# Antibody side chains at the surface of an NlpC/P60 protein

The target, an NlpC/P60 domain-containing protein: MIEVNDLIGTPYKDHGRDKGGYDCYGLCIEVARRAGYRLDDVYYEDHSVHLSRLHAPTLNVHKIDAPKEGALLEMETHTEAGTELHIGVCLNETEFIHMTRLGCRVNRIGTFKVRGIYGIDTRL

The starting antibody Fv: VH: QITLKESGPTLVKPTQTLTLTCTVSGFSLTTSAINWIRQPPGKALEWLGVINPPGHARYNAAFMSRLTITKDNSKNQVVLTMNNMDPVDTATYYCARFDFESDVNGLDYWGQGTLVTVSS VL: DIQMTQSPSSLSASVGDRVTITCKASQDIYDDLAWYQQKPGKAPKLLIYDASTRFTGVPDRFSGSGYGTDFTFTISSLQPEDIATYFCQQVEDYPLTFGQGTKLEIK

The two are predicted to dock like this:
């Protein structure tokens, strides 16, 4: 079971990689590490939404059929400008942790439309 | 049972500092944020600020120079300090919870509020 | 900051009437919109979150709809105990902001 209580409510910080703040991808790296996986960090310039493309050839992930502890969730959010991608990490089969503008939060899987579920290739 | 209760003085003089304590029960300050909101008599609600689970506070810019929000997780207490009170600050002050572990996306529980009167 | 404009500011209706209150955000807040009921002398109570989801224990005569910037709150059949002021609030980003409120009275 992944211990995440100390991450809850942690503020959003663009390119953040510690408890002073995470962005969406930075949170996923830390939670994956706690689950026993190394999710490779990648460079991106701006708002992390564009870097949520988990099926890019350079990411160390593989698609799976069902949520499990430590799996990545790729989800959709819908704006007036169109569909945006959002990411989080499964804590178990029913819950995931992710970053919001108000802070790091736990929600039930299905709160957003799930686009894909991914296992992380590299074990620690 | 989830409860929040505001406590502190109900009368302060202009220029004095207001200190209010929100005491919570039935949930943890390590997973919920506490927001401070006030309501002048007969007027709209005004958000003052918040303290999040890790202890980061954010403030409404209109009050930022006068506000401090702190907490003690082990005592289940959140403290609002507001300097240089003025009669226009007369309002009912509320604390309210935002829970980061539920699907509820709103201020789900509020204290009863405490009326603070600022007058000479 | 995200401004919330609520209308009407007051409303008078009869028991059994359908009541509609609107709220407009100054920018896209998706469905990050909550509705509160505040009875005289009491703290607000959460009724609706995520624009349309009823909070626990809220009667199904209360409903909400909307996405983006335009939101609607409805009481399908007004009851005497529904006399209150109703507020919308955005929870998309800090600072959190409220509508000005709608005072509901019964004829």
């Amino acid at each position: 079971m992944i211990e995440v209580n100390d991450l809850i409510g942690t503020p959003y910080k663009d390119h953040g990689r510690d408890k002073g703040g995470y962005d969406c991808y930075g949170l996923c790296i830390e939670v994956a590490r706690r689950a026993g996986y190394r999710l490779d960090d990648v460079y991106y310039e701006d708002h992390s939404v564009h870097l949520s493309r988990l099926h890019a050839p350079t990411l160390n992930v593989h698609k799976i059929d069902a949520p499990k502890e430590g799996a990545l969730l790729e989800m959709e959010t819908h704006t007036e400008a169109g569909t945006e991608l959002h990411i989080g990490v499964c804590l178990n089969e029913t819950e995931f942790i992710h970053m919001t503008r108000l802070g790091c939060r736990v929600n039930r899987i299905g709160t957003f439309k799930v686009r894909g579920i991914y296992g992380i290739d590299t074990r620690l | 049972q989830i409860t929040l209760k505001e406590s502190g003085p109900t009368l302060v003089k202009p220029t004095q500092t207001l200190t209010l304590t929100c005491t919570v029960s039935g949930f943890s300050l390590t997973t919920s944020a506490i927001n401070w909101i006030r309501q002048p008599p007969g007027k709209a609600l005004e958000w003052l600020g918040v303290i999040n689970p890790p202890g980061h506070a954010r403030y409404n810019a209109a009050f930022m120079s006068r506000l401090t929000i702190t907490k003690d997780n082990s005592k289940n207490q959140v403290v609002l300090t507001m300097n240089n009170m003025d009669p226009v600050d007369t309002a009912t002050y509320y604390c309210a919870r935002f829970d980061f572990e539920s699907d509820v996306n709103g201020l789900d529980y509020w204290g009863q509020g405490t009326l603070v009167t600022v007058s000479s | 900051d995200i401004q919330m404009t609520q209308s009407p500011s007051s409303l008078s209706a009869s028991v059994g009437d359908r009541v509609t209150i609107t709220c407009k955000a100054s920018q896209d807040i998706y469905d990050d919109l909550a509705w509160y009921q505040q009875k005289p002398g009491k703290a607000p109570k959460l009724l609706i979150y995520d624009a349309s989801t009823r909070f626990t224990g809220v009667p199904d005569r209360f409903s909400g709809s909307g996405y983006g910037t335009d939101f609607t709150f409805t009481i399908s059949s007004l009851q005497p105990e529904d006399i209150a002021t109703y507020f919308c609030q955005q929870v998309e980003d800090y600072p959190l902001t409220f509508g000005q409120g709608t005072k509901l009275e019964i004829k």

The site centres on a target strand, Gly103 to Arg108, and the preceding loop residues Arg101 and Leu102. It also takes in the target's Ile8 to Pro11 loop and a patch around His78 and Thr79. Antibody residues are marked VH or VL, and numbering is sequential along each chain. Each round tries a swap on the running best. All structures and binding effects here are computed, and would need experiments to confirm them.

## 1. VH p.Asp103Tyr

With VH p.Asp103Tyr in CDR-H3, predicted affinity decreases. The aspartate forms a salt bridge with target Arg108 and hydrogen bonds to its backbone and to target Asn107. Tyrosine is bulky and neutral, so it probably cannot reproduce this compact polar arrangement, although the variant has no reliable pose to inspect. The starting design remains the running best.

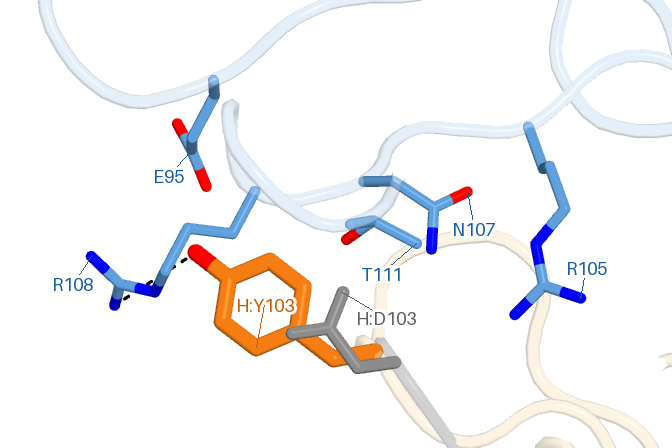
VH p.Asp103Tyr, with the old side chain in gray, the new one in orange, and target residues including Asn107 and Arg108 in blue. Dashes in these pictures mark polar contacts in a single prediction; the discussion ignores those that don't recur across predictions.

## 2. VH p.Phe100Trp

The CDR-H3 swap VH p.Phe100Trp decreases predicted affinity sharply. Phenylalanine nests among target Ile8, Gly9, Leu102, Gly103 and Arg105, while its backbone hydrogen bonds to that of target Val106. The variant cannot be placed with confidence. A likely reading is that the larger indole does not fit a recess lined partly by glycine backbone, which has little room to yield.

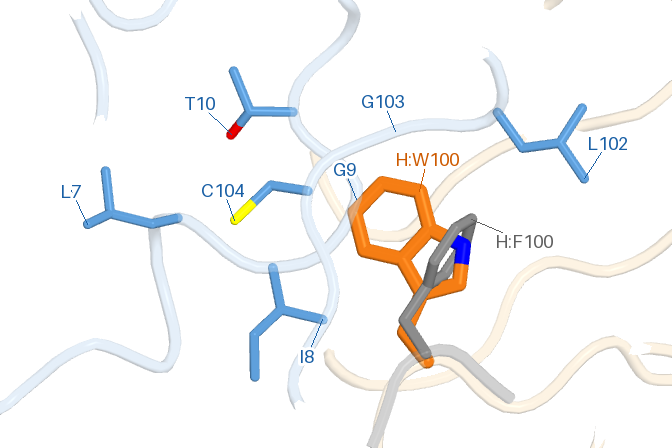
VH p.Phe100Trp laid onto the earlier pose, among target residues including Ile8, Gly9, Leu102 and Gly103.

## 3. VH p.Phe100Tyr

VH p.Phe100Tyr also brings a large decrease in predicted affinity. Tyrosine adds only a hydroxyl to the ring that lies against target Ile8 and Leu102, yet no dependable binding mode emerges. Both tyrosine and tryptophan add size and a polar group, suggesting that this recess is snug and offers buried polar atoms no suitable partner.

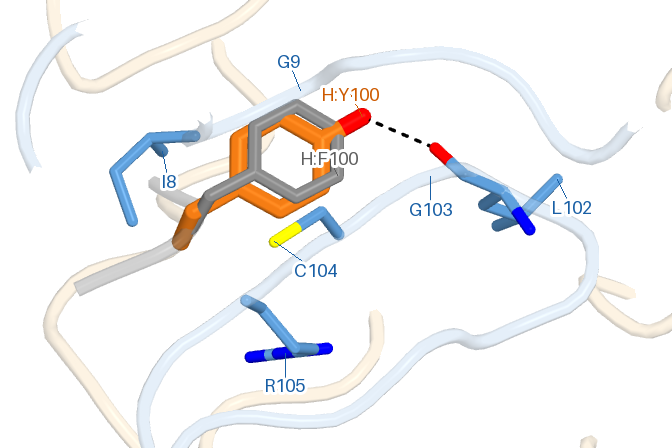
VH p.Phe100Tyr with target Ile8, Gly9 and Leu102 through Arg105.

## 4. VH p.Thr31Trp

In CDR-H1, VH p.Thr31Trp decreases predicted affinity. The small threonine rests against target Ile8. Tryptophan could in principle cover more of that hydrophobic side chain, but the resulting complex is uncertain and shows no such gain. Crowding is a possible cause, and threonine stays.

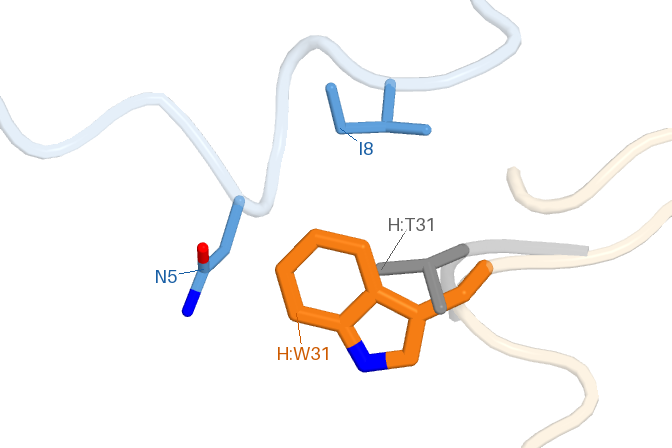
VH p.Thr31Trp beside target Asn5 and Ile8.

## 5. VH p.His56Ser

After VH p.His56Ser in CDR-H2, predicted affinity is essentially unchanged. Histidine leans on target Pro11, whereas serine makes no lasting contact. Elsewhere, VL Tyr30 gains packing against target His78. Either the proline contact contributes little or the new contact offsets its loss. The swap is not carried forward.

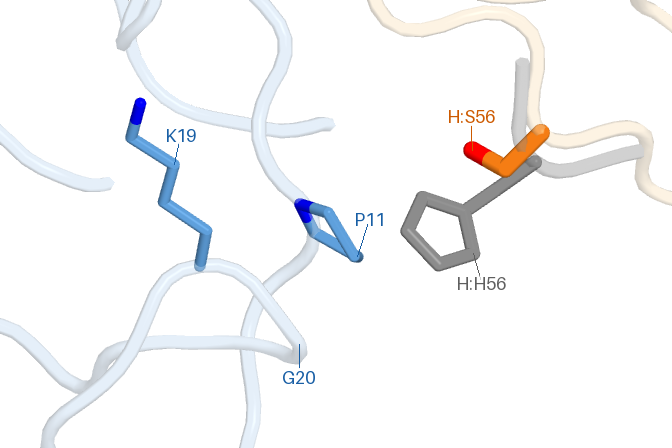
VH p.His56Ser near target Pro11, Lys19 and Gly20.

## 6. VL p.Val91Ser

VL p.Val91Ser, in CDR-L3, causes a steep decrease in predicted affinity. Valine only grazes target Leu102, and the serine variant has no trustworthy pose, so direct contacts do not explain the size of the effect. The branched, nonpolar valine may instead support the neighbouring antibody loops in a way that serine cannot.

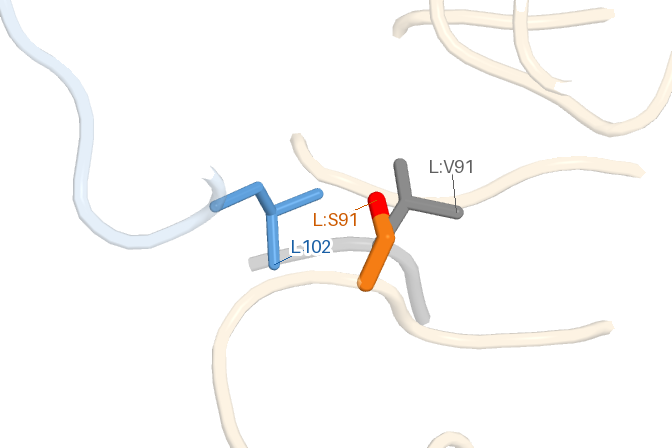
VL p.Val91Ser superimposed on the earlier pose, with target Leu102.

## 7. VH p.Asp103Gln

Back in CDR-H3, VH p.Asp103Gln decreases predicted affinity greatly. Glutamine can form hydrogen bonds, but it is longer than the aspartate that engages target Asn107 and Arg108, and it lacks the charge. Its placement is unresolved. Together with round 1, this suggests a preference for a short carboxylate, though it leaves open why glutamine fares worse than tyrosine.

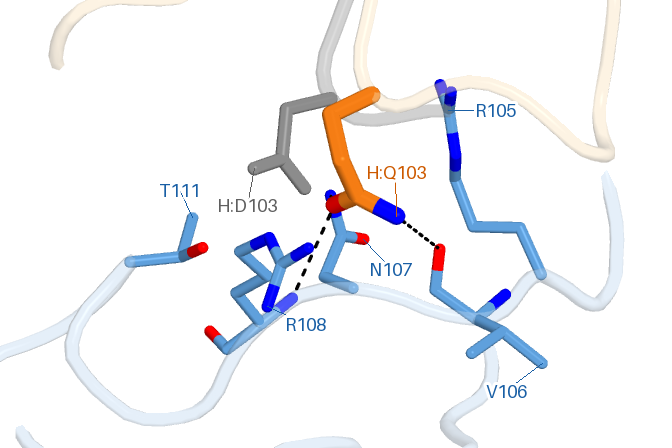
VH p.Asp103Gln with target Arg105 through Arg108 and Thr111.

## 8. VL p.Tyr94His

When CDR-L3 takes VL p.Tyr94His, predicted affinity decreases. Tyrosine lies against target Leu102, but the variant is modelled in a different pose, with histidine against target Pro57. The smaller, more polar ring may cover the leucine less well, making the original arrangement less favorable.

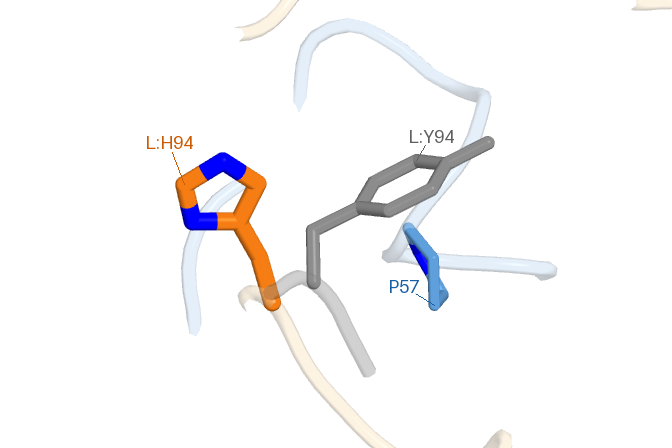
VL p.Tyr94His beside target Pro57, with the old binder laid onto the new pose.

## 9. VH p.Asn52Glu

For VH p.Asn52Glu in CDR-H2, the decrease in predicted affinity is large. Asparagine hydrogen bonds to the backbone of target Leu102, while the glutamate variant finds no convincing placement. Glutamate adds length and a negative charge and has no side-chain donor, any of which could be costly so close to the target's main chain. The starting design is still the running best.

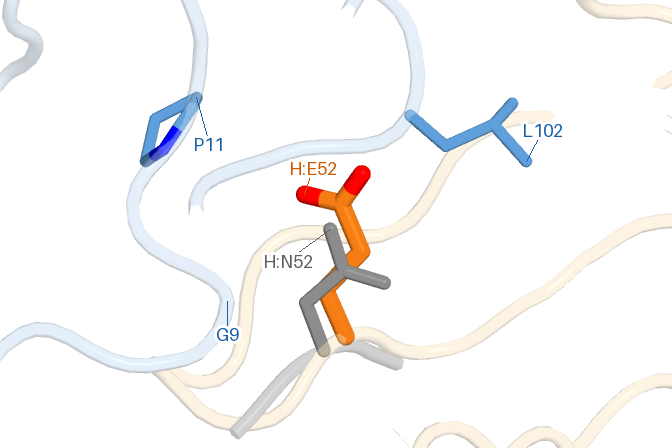
VH p.Asn52Glu among target Gly9, Pro11 and Leu102.

## 10. VL p.Tyr30Gly

With VL p.Tyr30Gly in CDR-L1, predicted affinity increases. Tyrosine packs against target Thr79, whereas glycine merely brushes target His78, so added contact at this position is not the explanation. Removing the ring may relieve crowding, or glycine may let the loop settle into a more suitable shape. This variant becomes the running best.

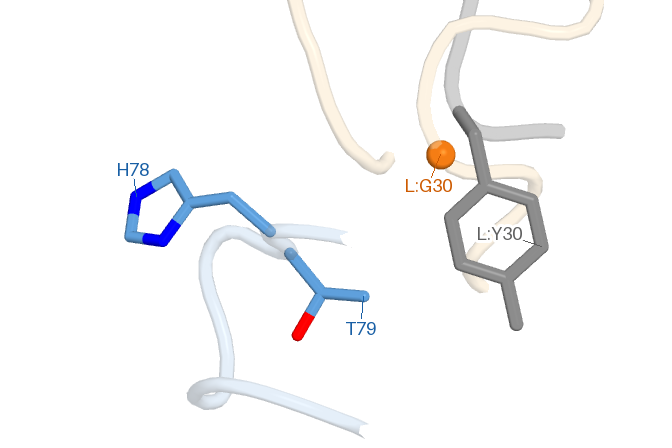
VL p.Tyr30Gly beside target His78 and Thr79.

## 11. VH p.Glu101Thr

The CDR-H3 swap VH p.Glu101Thr increases predicted affinity. In the running best, glutamate only skims target Asn5, Ile8 and Val106. Threonine settles against Ile8, although VH Thr31 loses its own packing there. A short, neutral side chain with a methyl group plausibly suits this largely nonpolar patch better than a flexible acid does. The swap is carried forward alongside VL Gly30.

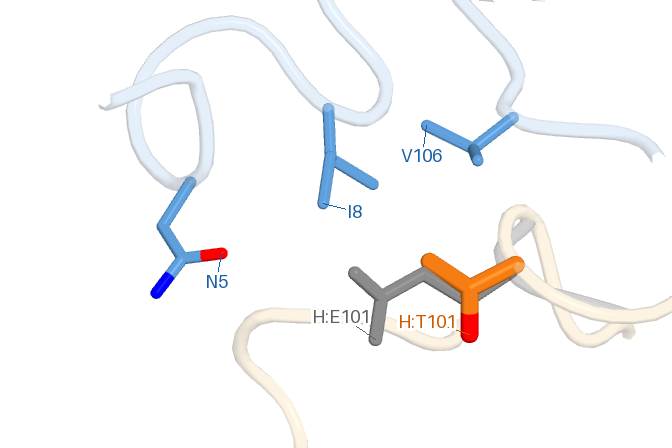
VH p.Glu101Thr with target Asn5, Ile8 and Val106.

## 12. VL p.Tyr94Arg

VL p.Tyr94Arg decreases predicted affinity steeply. By this round, the CDR-L3 tyrosine both covers target Leu102 and hydrogen bonds to its backbone. Arginine appears in another pose, with a salt bridge to target Asp121, packing against target Ala56 and Pro57, and hydrogen bonds to the target backbone at Ala56, Leu59 and Val61. As with histidine, contacts made elsewhere apparently fail to replace the original fit. Tyrosine stays.

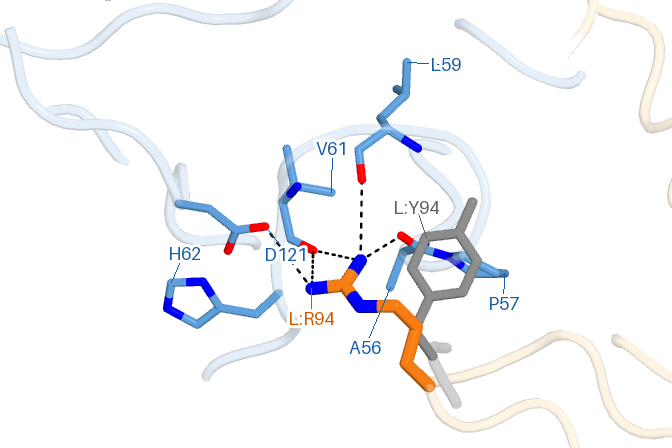
VL p.Tyr94Arg with target residues including Ala56, Pro57, Leu59, Val61 and Asp121, the old binder laid onto the new pose.

## 13. VH p.Ala33Gly

In CDR-H1, VH p.Ala33Gly increases predicted affinity. Neither residue makes a persistent target contact, and VH Asn52 loses its hydrogen bond to the backbone of target Leu102. The contacts therefore do not explain the gain, which may reflect an adjustment within the antibody. The result also hints that round 9 owes more to introducing glutamate than to losing that bond. Glycine joins the running best.

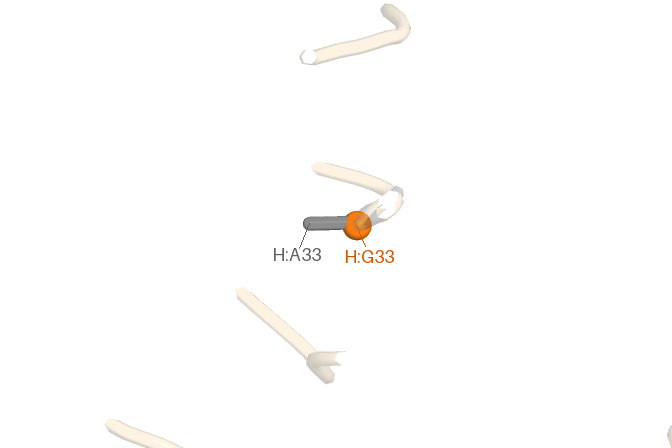
VH p.Ala33Gly, with no target residue close enough to be drawn.

## 14. VH p.Asp99Glu

VH p.Asp99Glu, in CDR-H3, leaves predicted affinity about level. Both residues hydrogen bond to target Arg105 through their own backbone, which a longer side chain need not disturb. VH Thr101 gains packing against target Val106, and VL Thr69 against target Glu80, without evident benefit. The running best keeps aspartate.

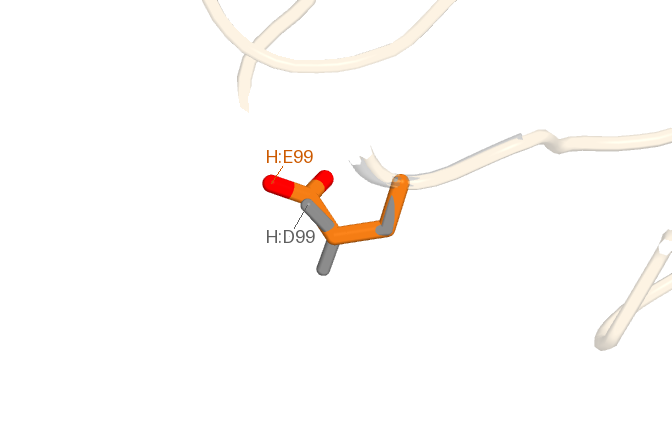
VH p.Asp99Glu, with no target residue within drawing range.

## 15. VH p.Phe100Met

Following VH p.Phe100Met, predicted affinity decreases. Methionine preserves the backbone hydrogen bond with target Val106 and the packing against target Ile8, Gly9 and Arg105, but loses that against Leu102 and Gly103. A new contact between VH Thr101 and target Val106 does not make up the difference. The flexible chain seems to fill the recess less completely than a flat ring, and phenylalanine is retained.

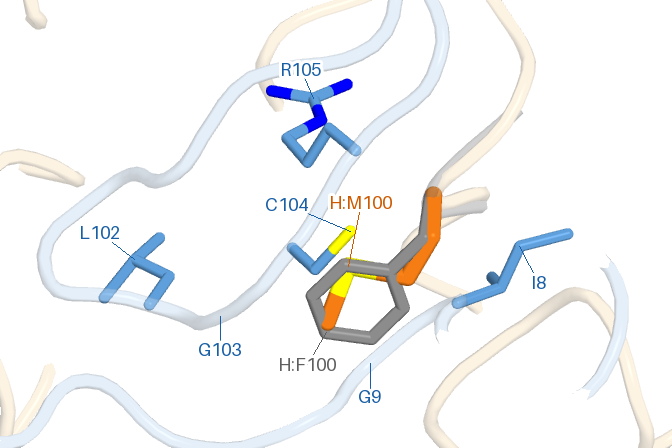
VH p.Phe100Met among target Ile8, Gly9 and Leu102 through Arg105.

## 16. VH p.Asp99Ser

With VH p.Asp99Ser, predicted affinity holds roughly steady. The backbone hydrogen bond to target Arg105 survives removal of the negative charge. Since aspartate, glutamate and serine perform alike, this position appears to act mainly through its main chain. The running best is unchanged.

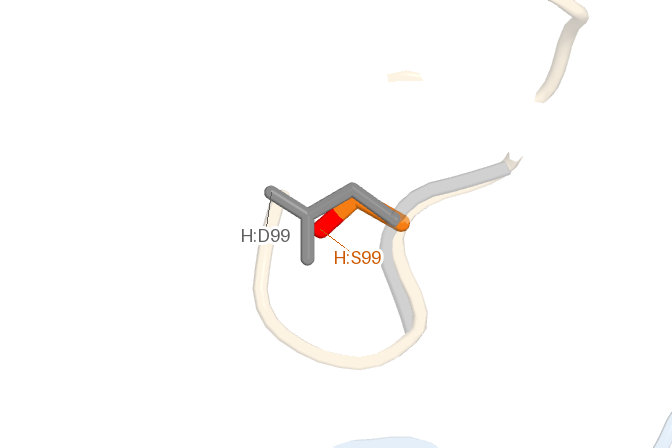
VH p.Asp99Ser, with no target residue near enough to appear.

## The final design

The overall best is VL p.Tyr30Gly + VH p.Glu101Thr + VH p.Ala33Gly. Its predicted affinity is far higher than that of the starting design, and its interface is modelled with confidence.

Its sequence: VH: QITLKESGPTLVKPTQTLTLTCTVSGFSLTTSGINWIRQPPGKALEWLGVINPPGHARYNAAFMSRLTITKDNSKNQVVLTMNNMDPVDTATYYCARFDFTSDVNGLDYWGQGTLVTVSS VL: DIQMTQSPSSLSASVGDRVTITCKASQDIGDDLAWYQQKPGKAPKLLIYDASTRFTGVPDRFSGSGYGTDFTFTISSLQPEDIATYFCQQVEDYPLTFGQGTKLEIK

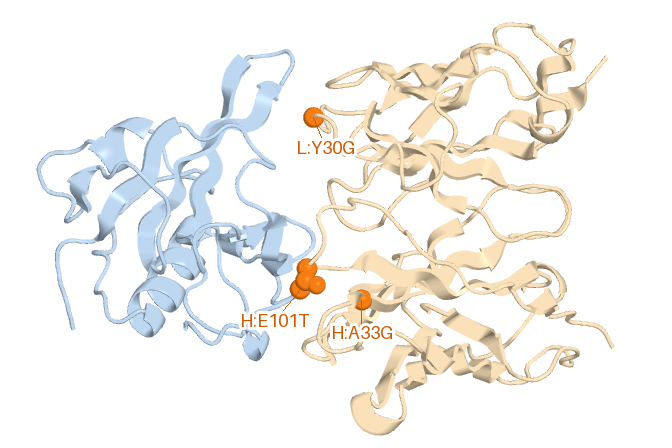
The whole final complex, with the target in pale blue, the binder in pale orange, and the side chains that differ from the start as orange spheres.

## What this target wants from a binder

The predictions favor an interface carried by CDR-H3 along the target's Gly103 to Arg108 strand. VH position 100 prefers phenylalanine, with methionine costly and larger, more polar aromatics much more so. VH position 103 prefers aspartate, which in the final model hydrogen bonds to target Asn107, Thr111 and the Arg108 backbone, although the initial salt bridge is no longer seen. Target Arg105 is held by hydrogen bonds with VH Asn105 and the backbones of VH Asp99, Ser102 and Val104.

Around this core, the models favor nonpolar cover for the target's hydrophobic side chains. VL Tyr94, VL Leu96 and VH Phe98 meet target Leu102, while a compact threonine at VH 101 meets target Ile8. Glycine is preferred to the starting residues at VL 30 and VH 33, and valine is worth keeping at VL 91, for reasons the contacts do not reveal. VH 56 and VH 99 tolerate the swaps tried.

The predictions argue against tryptophan at VH 31, glutamate at VH 52, longer neutral residues at VH 103, and histidine or arginine at VL 94. On this surface they favor side chains matched in size and polarity over added bulk.